User: Which surface does this nanobody cover on its target, the self-protective colicin-like immunity protein from Bacteroidota?

Target: MNKTIEQLKGLLAEFFKYYKYKDAVNKIKDLKTSGKLSDEVWDKIKNLINDRDLPKGQALNLVAFDANLPLDEDTEDEAYKWLDLFISNIESNEIIEY

Starting nanobody: DVQLVESGGGLVQPGGSLRLSCAASESTFSERANAWYRQGPGEQRELVAVIFKSGSTLYADSVKGRFTISRDNAKNMVYLLMSNLRPEDTAVYYCNRSVNGPWGQGTQVTVSS

Backbone model:
């Protein structure tokens, strides 16, 4: 199992099960600012998502059960759209909710 | 303005079964995913099962093989058939079509000897 996938699962589950979207995003930004989420780990997570390297079906499972959000569509494309927006929100000054 | 009403909960012994029902006031069931969540004592509300627009399903690992989500679009109903119930399944169960939509009162399931 890819260590980066487990790190992404942990990041999503730790915050999106307990906080509303905007609060969860802000807490992850705080982890980056404090250095608890390293640039190296974050870059690997971004590459995993950008390259669509999750095993088949796992993007949908991550969003449903680790981010606690069952999307309306059961497609990998829709799950990756959510993940793409998540990445963008962490790196930007504004948060756009899905 | 969709109203979702959960029912079918109750007190059951371990190993027992229950079928939960969720009635919706609007007829766009097939255009949305439908889901069951549960919230146990002192826990956060967590996704248990989802049925997508396509009819495909996903389950939390803790309930795979024991729970079945289904729907009847003609009746605007979503169901959760729970089998081989365990004490850790004790929770208030909620149905919802959107994580951000209003939550109903839920239906209490208590699994106890």
């Amino acid at each position: 199992m890819n260590k980066t996938i487990e790190q992404l699962k942990g990041l999503l589950a730790e915050f999106f099960k307990y906080y509303k979207y905007k609060d969860a995003v802000n807490k992850i930004k705080d982890l980056k600012t404090s250095g608890k989420l390293s640039d190296e780990v974050w870059d690997k997570i971004k590459n995993l998502i950008n390259d669509r390297d999750l095993p088949k079906g796992q993007a949908l499972n991550l969003v449903a059960f680790d981010a606690n959000l069952p999307l309306d569509e059961d497609t990998e494309d829709e799950a990756y759209k959510w993940l793409d927006l998540f990445i963008s929100n962490i790196e930007s000054n504004e948060i756009i909710e899905y | 303005d969709v109203q979702l009403v959960e029912s079918g909960g109750g007190l059951v012994q371990p190993g027992g079964s229950l079928r939960l029902s969720c009635a919706a006031s609007e007829s766009t069931f097939s255009e949305r995913a439908n889901a069951w969540y549960r919230q146990g004592p002192g826990e956060q509300r967590e996704l248990v099962a989802v049925i997508f627009k396509s009819g495909s399903t996903l389950y939390a690992d803790s309930v795979k093989g024991r729970f079945t989500i289904s729907r009847d679009n003609a009746k605007n109903m979503v169901y959760l058939l729970m089998s081989n119930l365990r004490p850790e399944d004790t929770a208030v169960y909620y149905c919802n079509r959107s994580v951000n939509g209003p939550w109903g009162q839920g239906t209490q399931v208590t699994v106890s000897s």

Expert: Numbering each chain sequentially, it covers the target's helical Y18, L60, A64 and F65, and a loop from N68 to the acidic D72, E73 and D74. All structures and outcomes here are computed, not measured.

User: Binder F52, in CDR2, packs against target L60, L71, E73 and D74. Would you predict F52N to be a stronger or weaker binder?

Expert: Much weaker, with no reliable pose. Small, polar asparagine probably cannot replace the ring's broad packing surface.

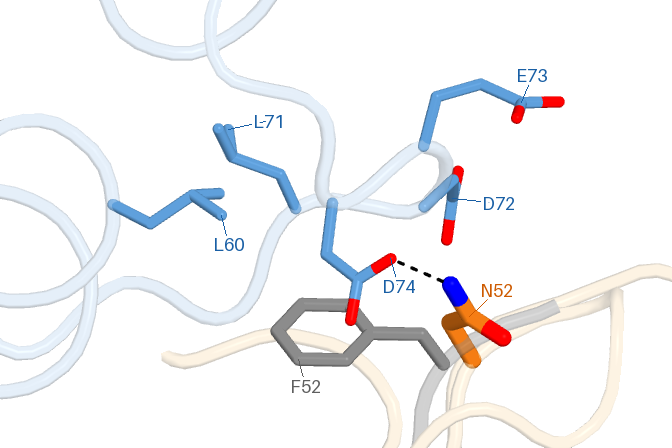
F52N beside target L60 and L71–D74, with the old side chain gray, the new one orange and the target's residues blue. The close-ups each come from a single predicted structure, whose polar contacts are dashed; the text follows the consensus of the predictions, so the two can differ.

User: In CDR1, binder A33 touches target D72 and hydrogen-bonds to it through its backbone, while CDR2's S54 hydrogen-bonds to target D74. What is A33M/S54H likely to do to binding?

Expert: Likely diminish it greatly. No dependable placement emerges, and either larger side chain might crowd the acidic loop.

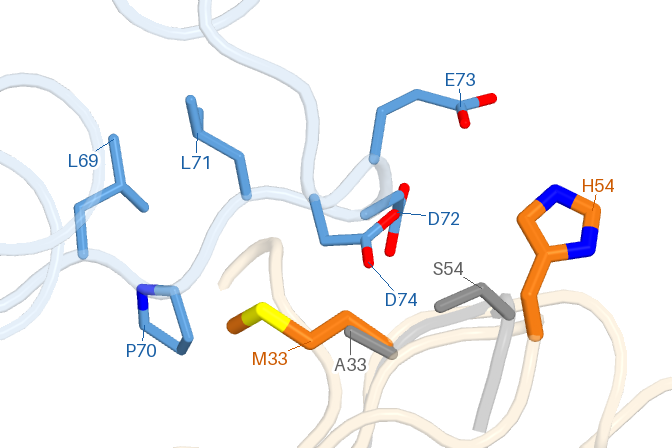
A33M/S54H laid onto the earlier design's pose, near target L69–D74.

User: Is S54H alone, replacing that partner of target D74, a predicted gain or loss?

Expert: A loss. Histidine gives up the bond and only grazes target E73, suggesting that serine's short hydroxyl fits better. The pair fares worse still, so A33M probably adds harm of its own.

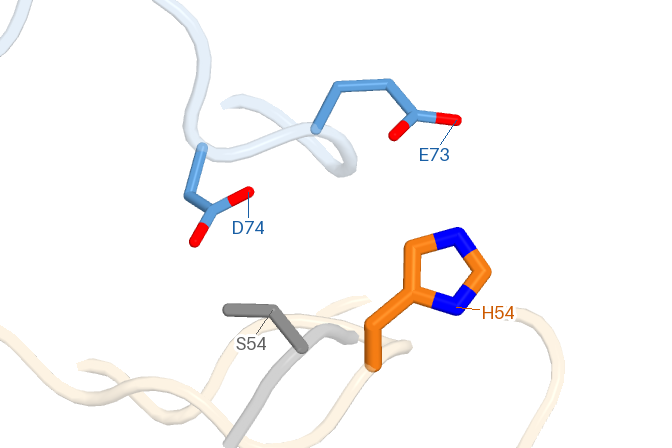
S54H beside target E73 and D74.

User: A33V/S54L changes the same partners of target D72 and D74. Is it predicted to be better, worse or the same?

Expert: Far worse, with no trustworthy pose. Leucine cannot offer serine's hydrogen bond and branched valine may be cramped, but their effects cannot be separated.

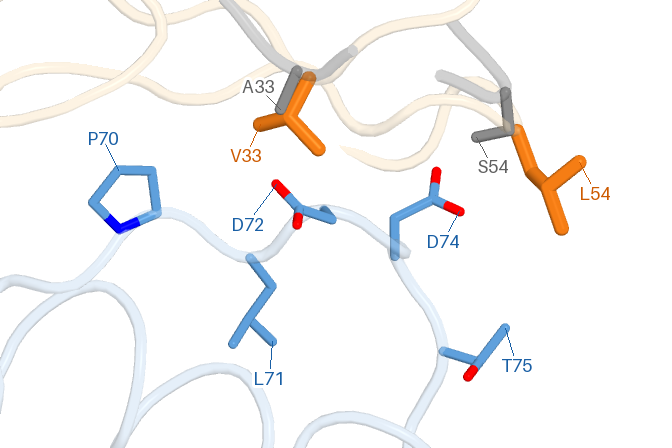
A33V/S54L near target P70–D72, D74 and T75.

User: Binder R32 forms a salt bridge with target D72, L58 packs against target L60 and F65, and CDR3's N100 has no steady contact. Is R32H/L58F/N100D expected to bind more tightly?

Expert: No, much more weakly, and its placement is uncertain. A weakened salt bridge, a bulkier ring or extra negative charge near an acidic target could each contribute.

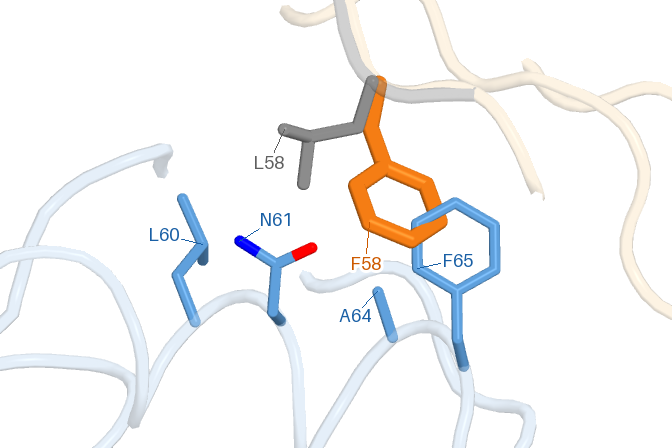
L58F, with the variant laid onto the earlier design's pose, near target L60, N61, A64 and F65.

User: Binder F52 and L58 both touch target L60, among their other contacts. Would F52V/L58T be stronger or weaker in the predictions?

Expert: Far weaker, without a credible pose. Shrinking both probably removes too much hydrophobic packing, so the starting design remains the current lead.

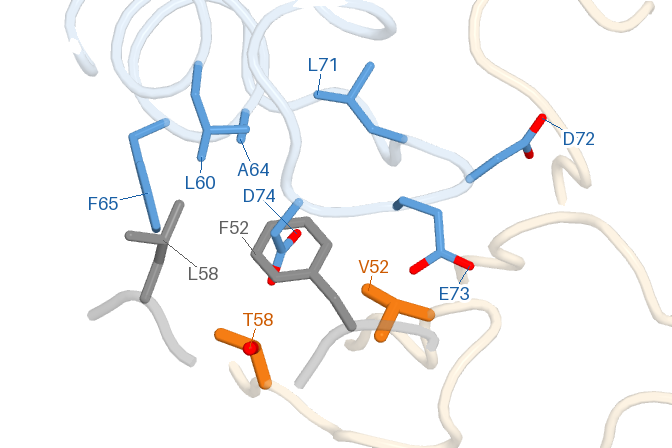
F52V/L58T near target L60, A64, F65 and L71–D74.

User: Binder V99, in CDR3, only brushes target N68. What is V99K likely to do to binding?

Expert: Likely enhance it, and this variant becomes the current lead. Lysine packs against target N68 and hydrogen-bonds to the backbone of target F16 and A67, plausibly because its long chain reaches carbonyls that valine cannot. Binder A35 also gains packing on target P70, and binder Y37 bonds to target N68's backbone.

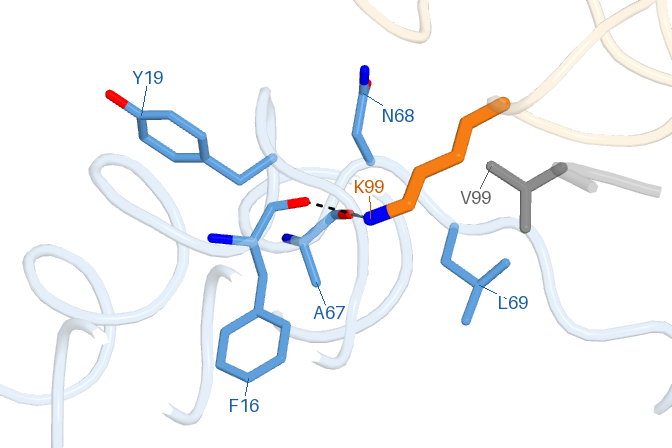
V99K beside target F16, Y19 and A67–L69.

User: Binder R32 and A33 hold target D72, while Y59 skims target F65. Is R32N/A33Y/Y59M a predicted gain or loss?

Expert: A large loss. Y33 packs against target P70 and L71 and M59 still skims F65, but neither position 32 nor 33 holds D72. The new A35 and Y37 contacts vanish too, as does F52's with target L60. Releasing D72 is a plausible cause, though no mutation is isolated.

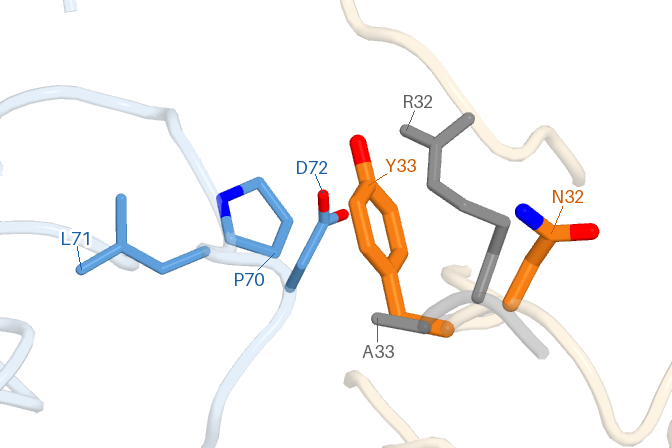
A33Y and R32N near target P70–D72.

User: Binder R32, S54 and K99 bond to target D72, D74 and the F16/A67 backbone, respectively. Is R32S/S54L/K99S predicted to be better, worse or the same?

Expert: Far worse, with no convincing pose. Giving up three polar anchors and two positive charges together is probably too much.

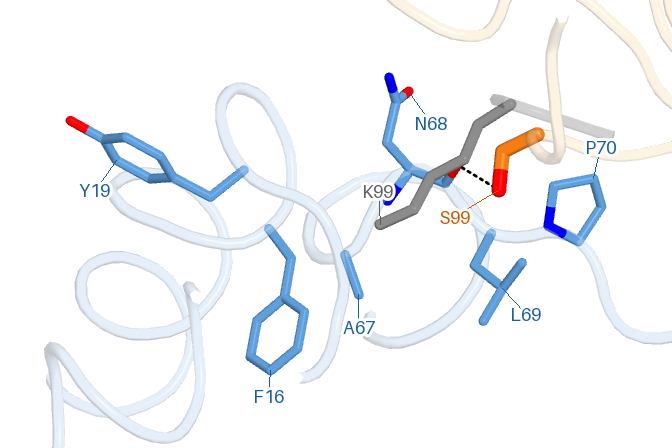
K99S near target F16, Y19 and A67–P70.

User: Binder S56, in CDR2, also hydrogen-bonds to target D74. Is S56A expected to bind more tightly?

Expert: No, predicted binding is essentially unchanged, and the current lead keeps serine. Alanine packs against D74 instead. This hydroxyl seems dispensable, perhaps because binder S54 still supplies one.

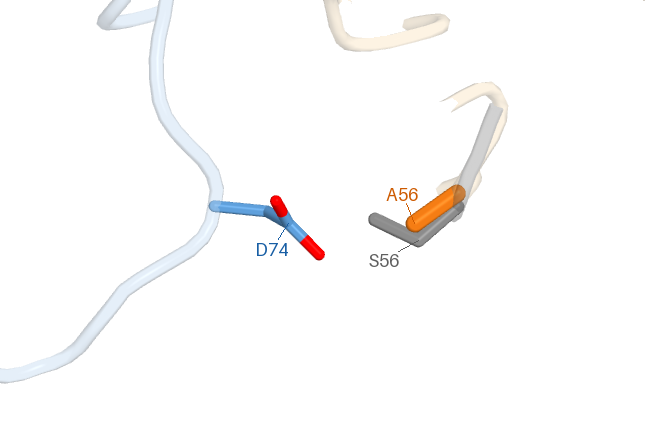
S56A beside target D74.

User: Binder L58 packs on target L60 and F65, R97 grazes target P70, and K99 bonds to the target's backbone. Would you predict L58G/R97K/K99H to be stronger or weaker?

Expert: Weaker. G58 hardly reaches target F65, K97 brushes target D72, and H99 trades the backbone bonds for packing on target L69. Binder A35 and F52 also lose touch with target P70 and E73, respectively. Lost packing and lost hydrogen bonds may both matter.

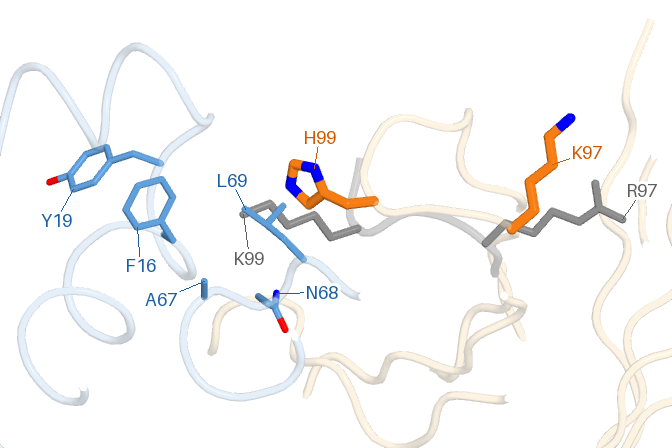
K99H and R97K near target F16, Y19 and A67–L69.

User: Binder F29 has no steady contact, A35 packs on target P70, and F52 lies against target L60 and the acidic loop. What is F29I/A35M/F52Y likely to do?

Expert: Likely enhance binding, so all three enter the current lead. I29 stays off the target, M35 packs on P70, and Y52 keeps target L71, E73 and D74 but not L60. Binder S98 gains a hydrogen bond to target D72, while K99 loses its backbone bonds and K53 its packing on E73. Methionine may cover the proline more fully while tyrosine preserves the ring, but no single mutation can be credited.

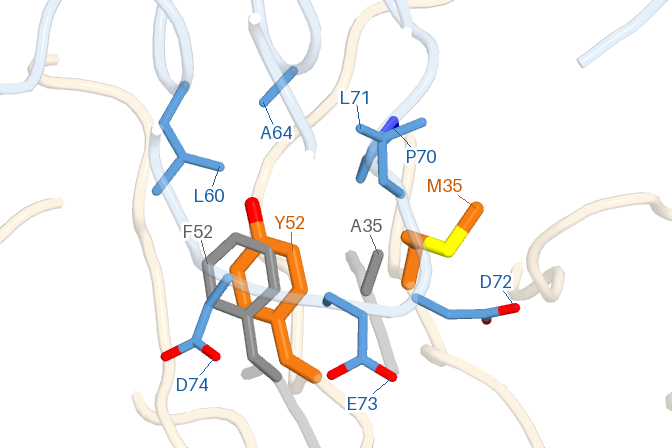
F52Y and A35M near target L60, A64 and P70–D74.

User: Binder S54 and S98 now hydrogen-bond to target D74 and D72, respectively. Is S54K/S98L a predicted gain or loss?

Expert: A large loss. K54 only grazes target E73, and L98 has no stable contact. Binder A33 gains packing on D72, but K53 loses its backbone bond there. Added positive charge apparently cannot make up for well-placed hydrogen bonds.

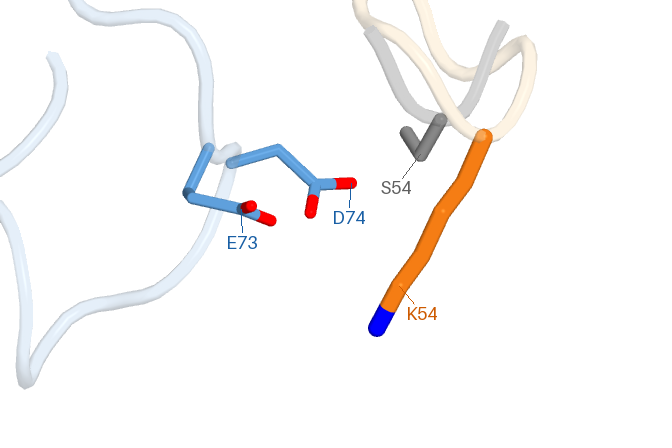
S54K beside target E73 and D74.

User: Binder A33 bonds to target D72, S54 bonds to target D74, and Y59 skims target F65. Is A33T/S54Q/Y59K predicted to be better, worse or the same?

Expert: Worse. T33 bonds to target L71's backbone, Q54 bonds to E73 and packs on D74, and K59 still skims F65. Binder K99 regains some contacts, but framework R45 loses its bond to target N68 and L47 its packing on target A64. The larger residues at 33 and 54 may shift the binder off its seat.

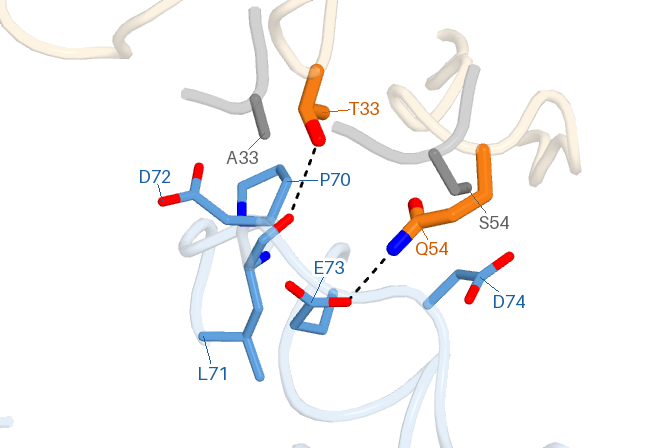
A33T and S54Q near target P70–D74.

User: Binder Y59 just reaches target F65, and S98 bonds to target D72. Is Y59T/S98R expected to bind more tightly?

Expert: Yes, and both mutations join the current lead. R98 hydrogen-bonds to target P70's backbone and packs on L71 and D72, while binder E46 gains a salt bridge with target K17. T59 remains peripheral, so arginine's reach and charge beside the acidic loop are the likelier explanation, though it is not tested alone.

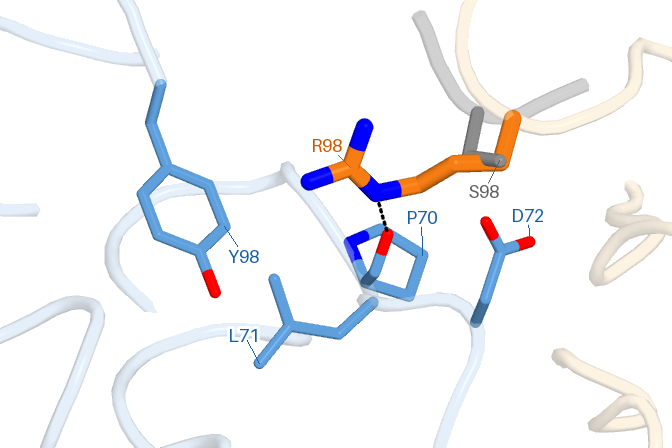
Binder S98R near the target's P70–D72 and Y98.

User: Binder A33 and S56 bond to target D72 and D74, and in the current lead Y52 packs on target L60, L71, E73 and D74. Would A33F/Y52W/S56F be stronger or weaker in the predictions?

Expert: Much weaker, with no reliable pose. Three enlarged side chains probably overcrowd the loop, though this does not rule out tryptophan alone.

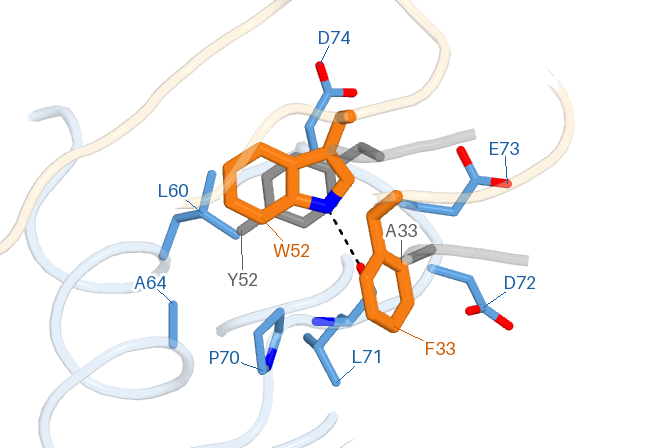
Y52W and A33F near target L60, A64 and P70–D74.

User: Binder L58 still packs against target L60 and F65. What is L58F alone likely to do?

Expert: Likely diminish binding greatly. Phenylalanine touches the same two residues, yet binder Y37 loses its packing on target N68, E46 its salt bridge, and R98 its bond to target P70. K99 gains packing on target L69. The local contacts do not explain the drop, but the rigid ring may nudge the whole binder aside.

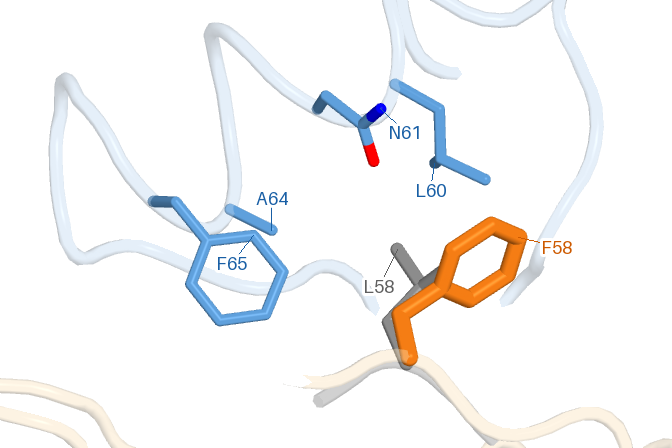
L58F beside target L60, N61, A64 and F65.

User: Which design comes out best overall?

Expert: The one carrying F29I/A35M/F52Y/Y59T/S98R/V99K. It has a confidently modelled interface and is predicted to bind far better than the start.

Final nanobody: DVQLVESGGGLVQPGGSLRLSCAASESTISERANMWYRQGPGEQRELVAVIYKSGSTLTADSVKGRFTISRDNAKNMVYLLMSNLRPEDTAVYYCNRRKNGPWGQGTQVTVSS

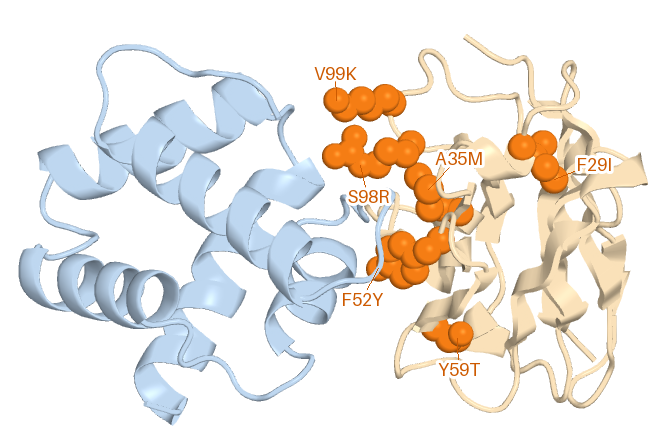
The final complex, with the target pale blue, the binder pale orange and side chains that differ from the start as orange spheres.

User: What does this target want from a binder?

Expert: The predictions favor a close, polar grip on its acidic loop. Binder R32, A33, K53 and R98 surround target D72, K53 pairs with E73, and S54 and S56 bond to D74. Small residues suit positions 33 and 54, and 56 tolerates alanine. Lysine at 99 helps, although its contacts do not persist in the final model.

They also favor hydrophobic cover beside that loop: phenylalanine or tyrosine at binder 52, leucine at 58 against target L60 and F65, and M35, L47 and V50 over target P70. The framework contributes too, with binder Y37, R45 and L47 bonding to target N68, and E46 pairing with target K17.

They disfavor shrinking the ring at binder 52, phenylalanine at 58, and bulk at 33 or 54. Every variant replacing R32 or shrinking L58 also fares worse, though always alongside other mutations.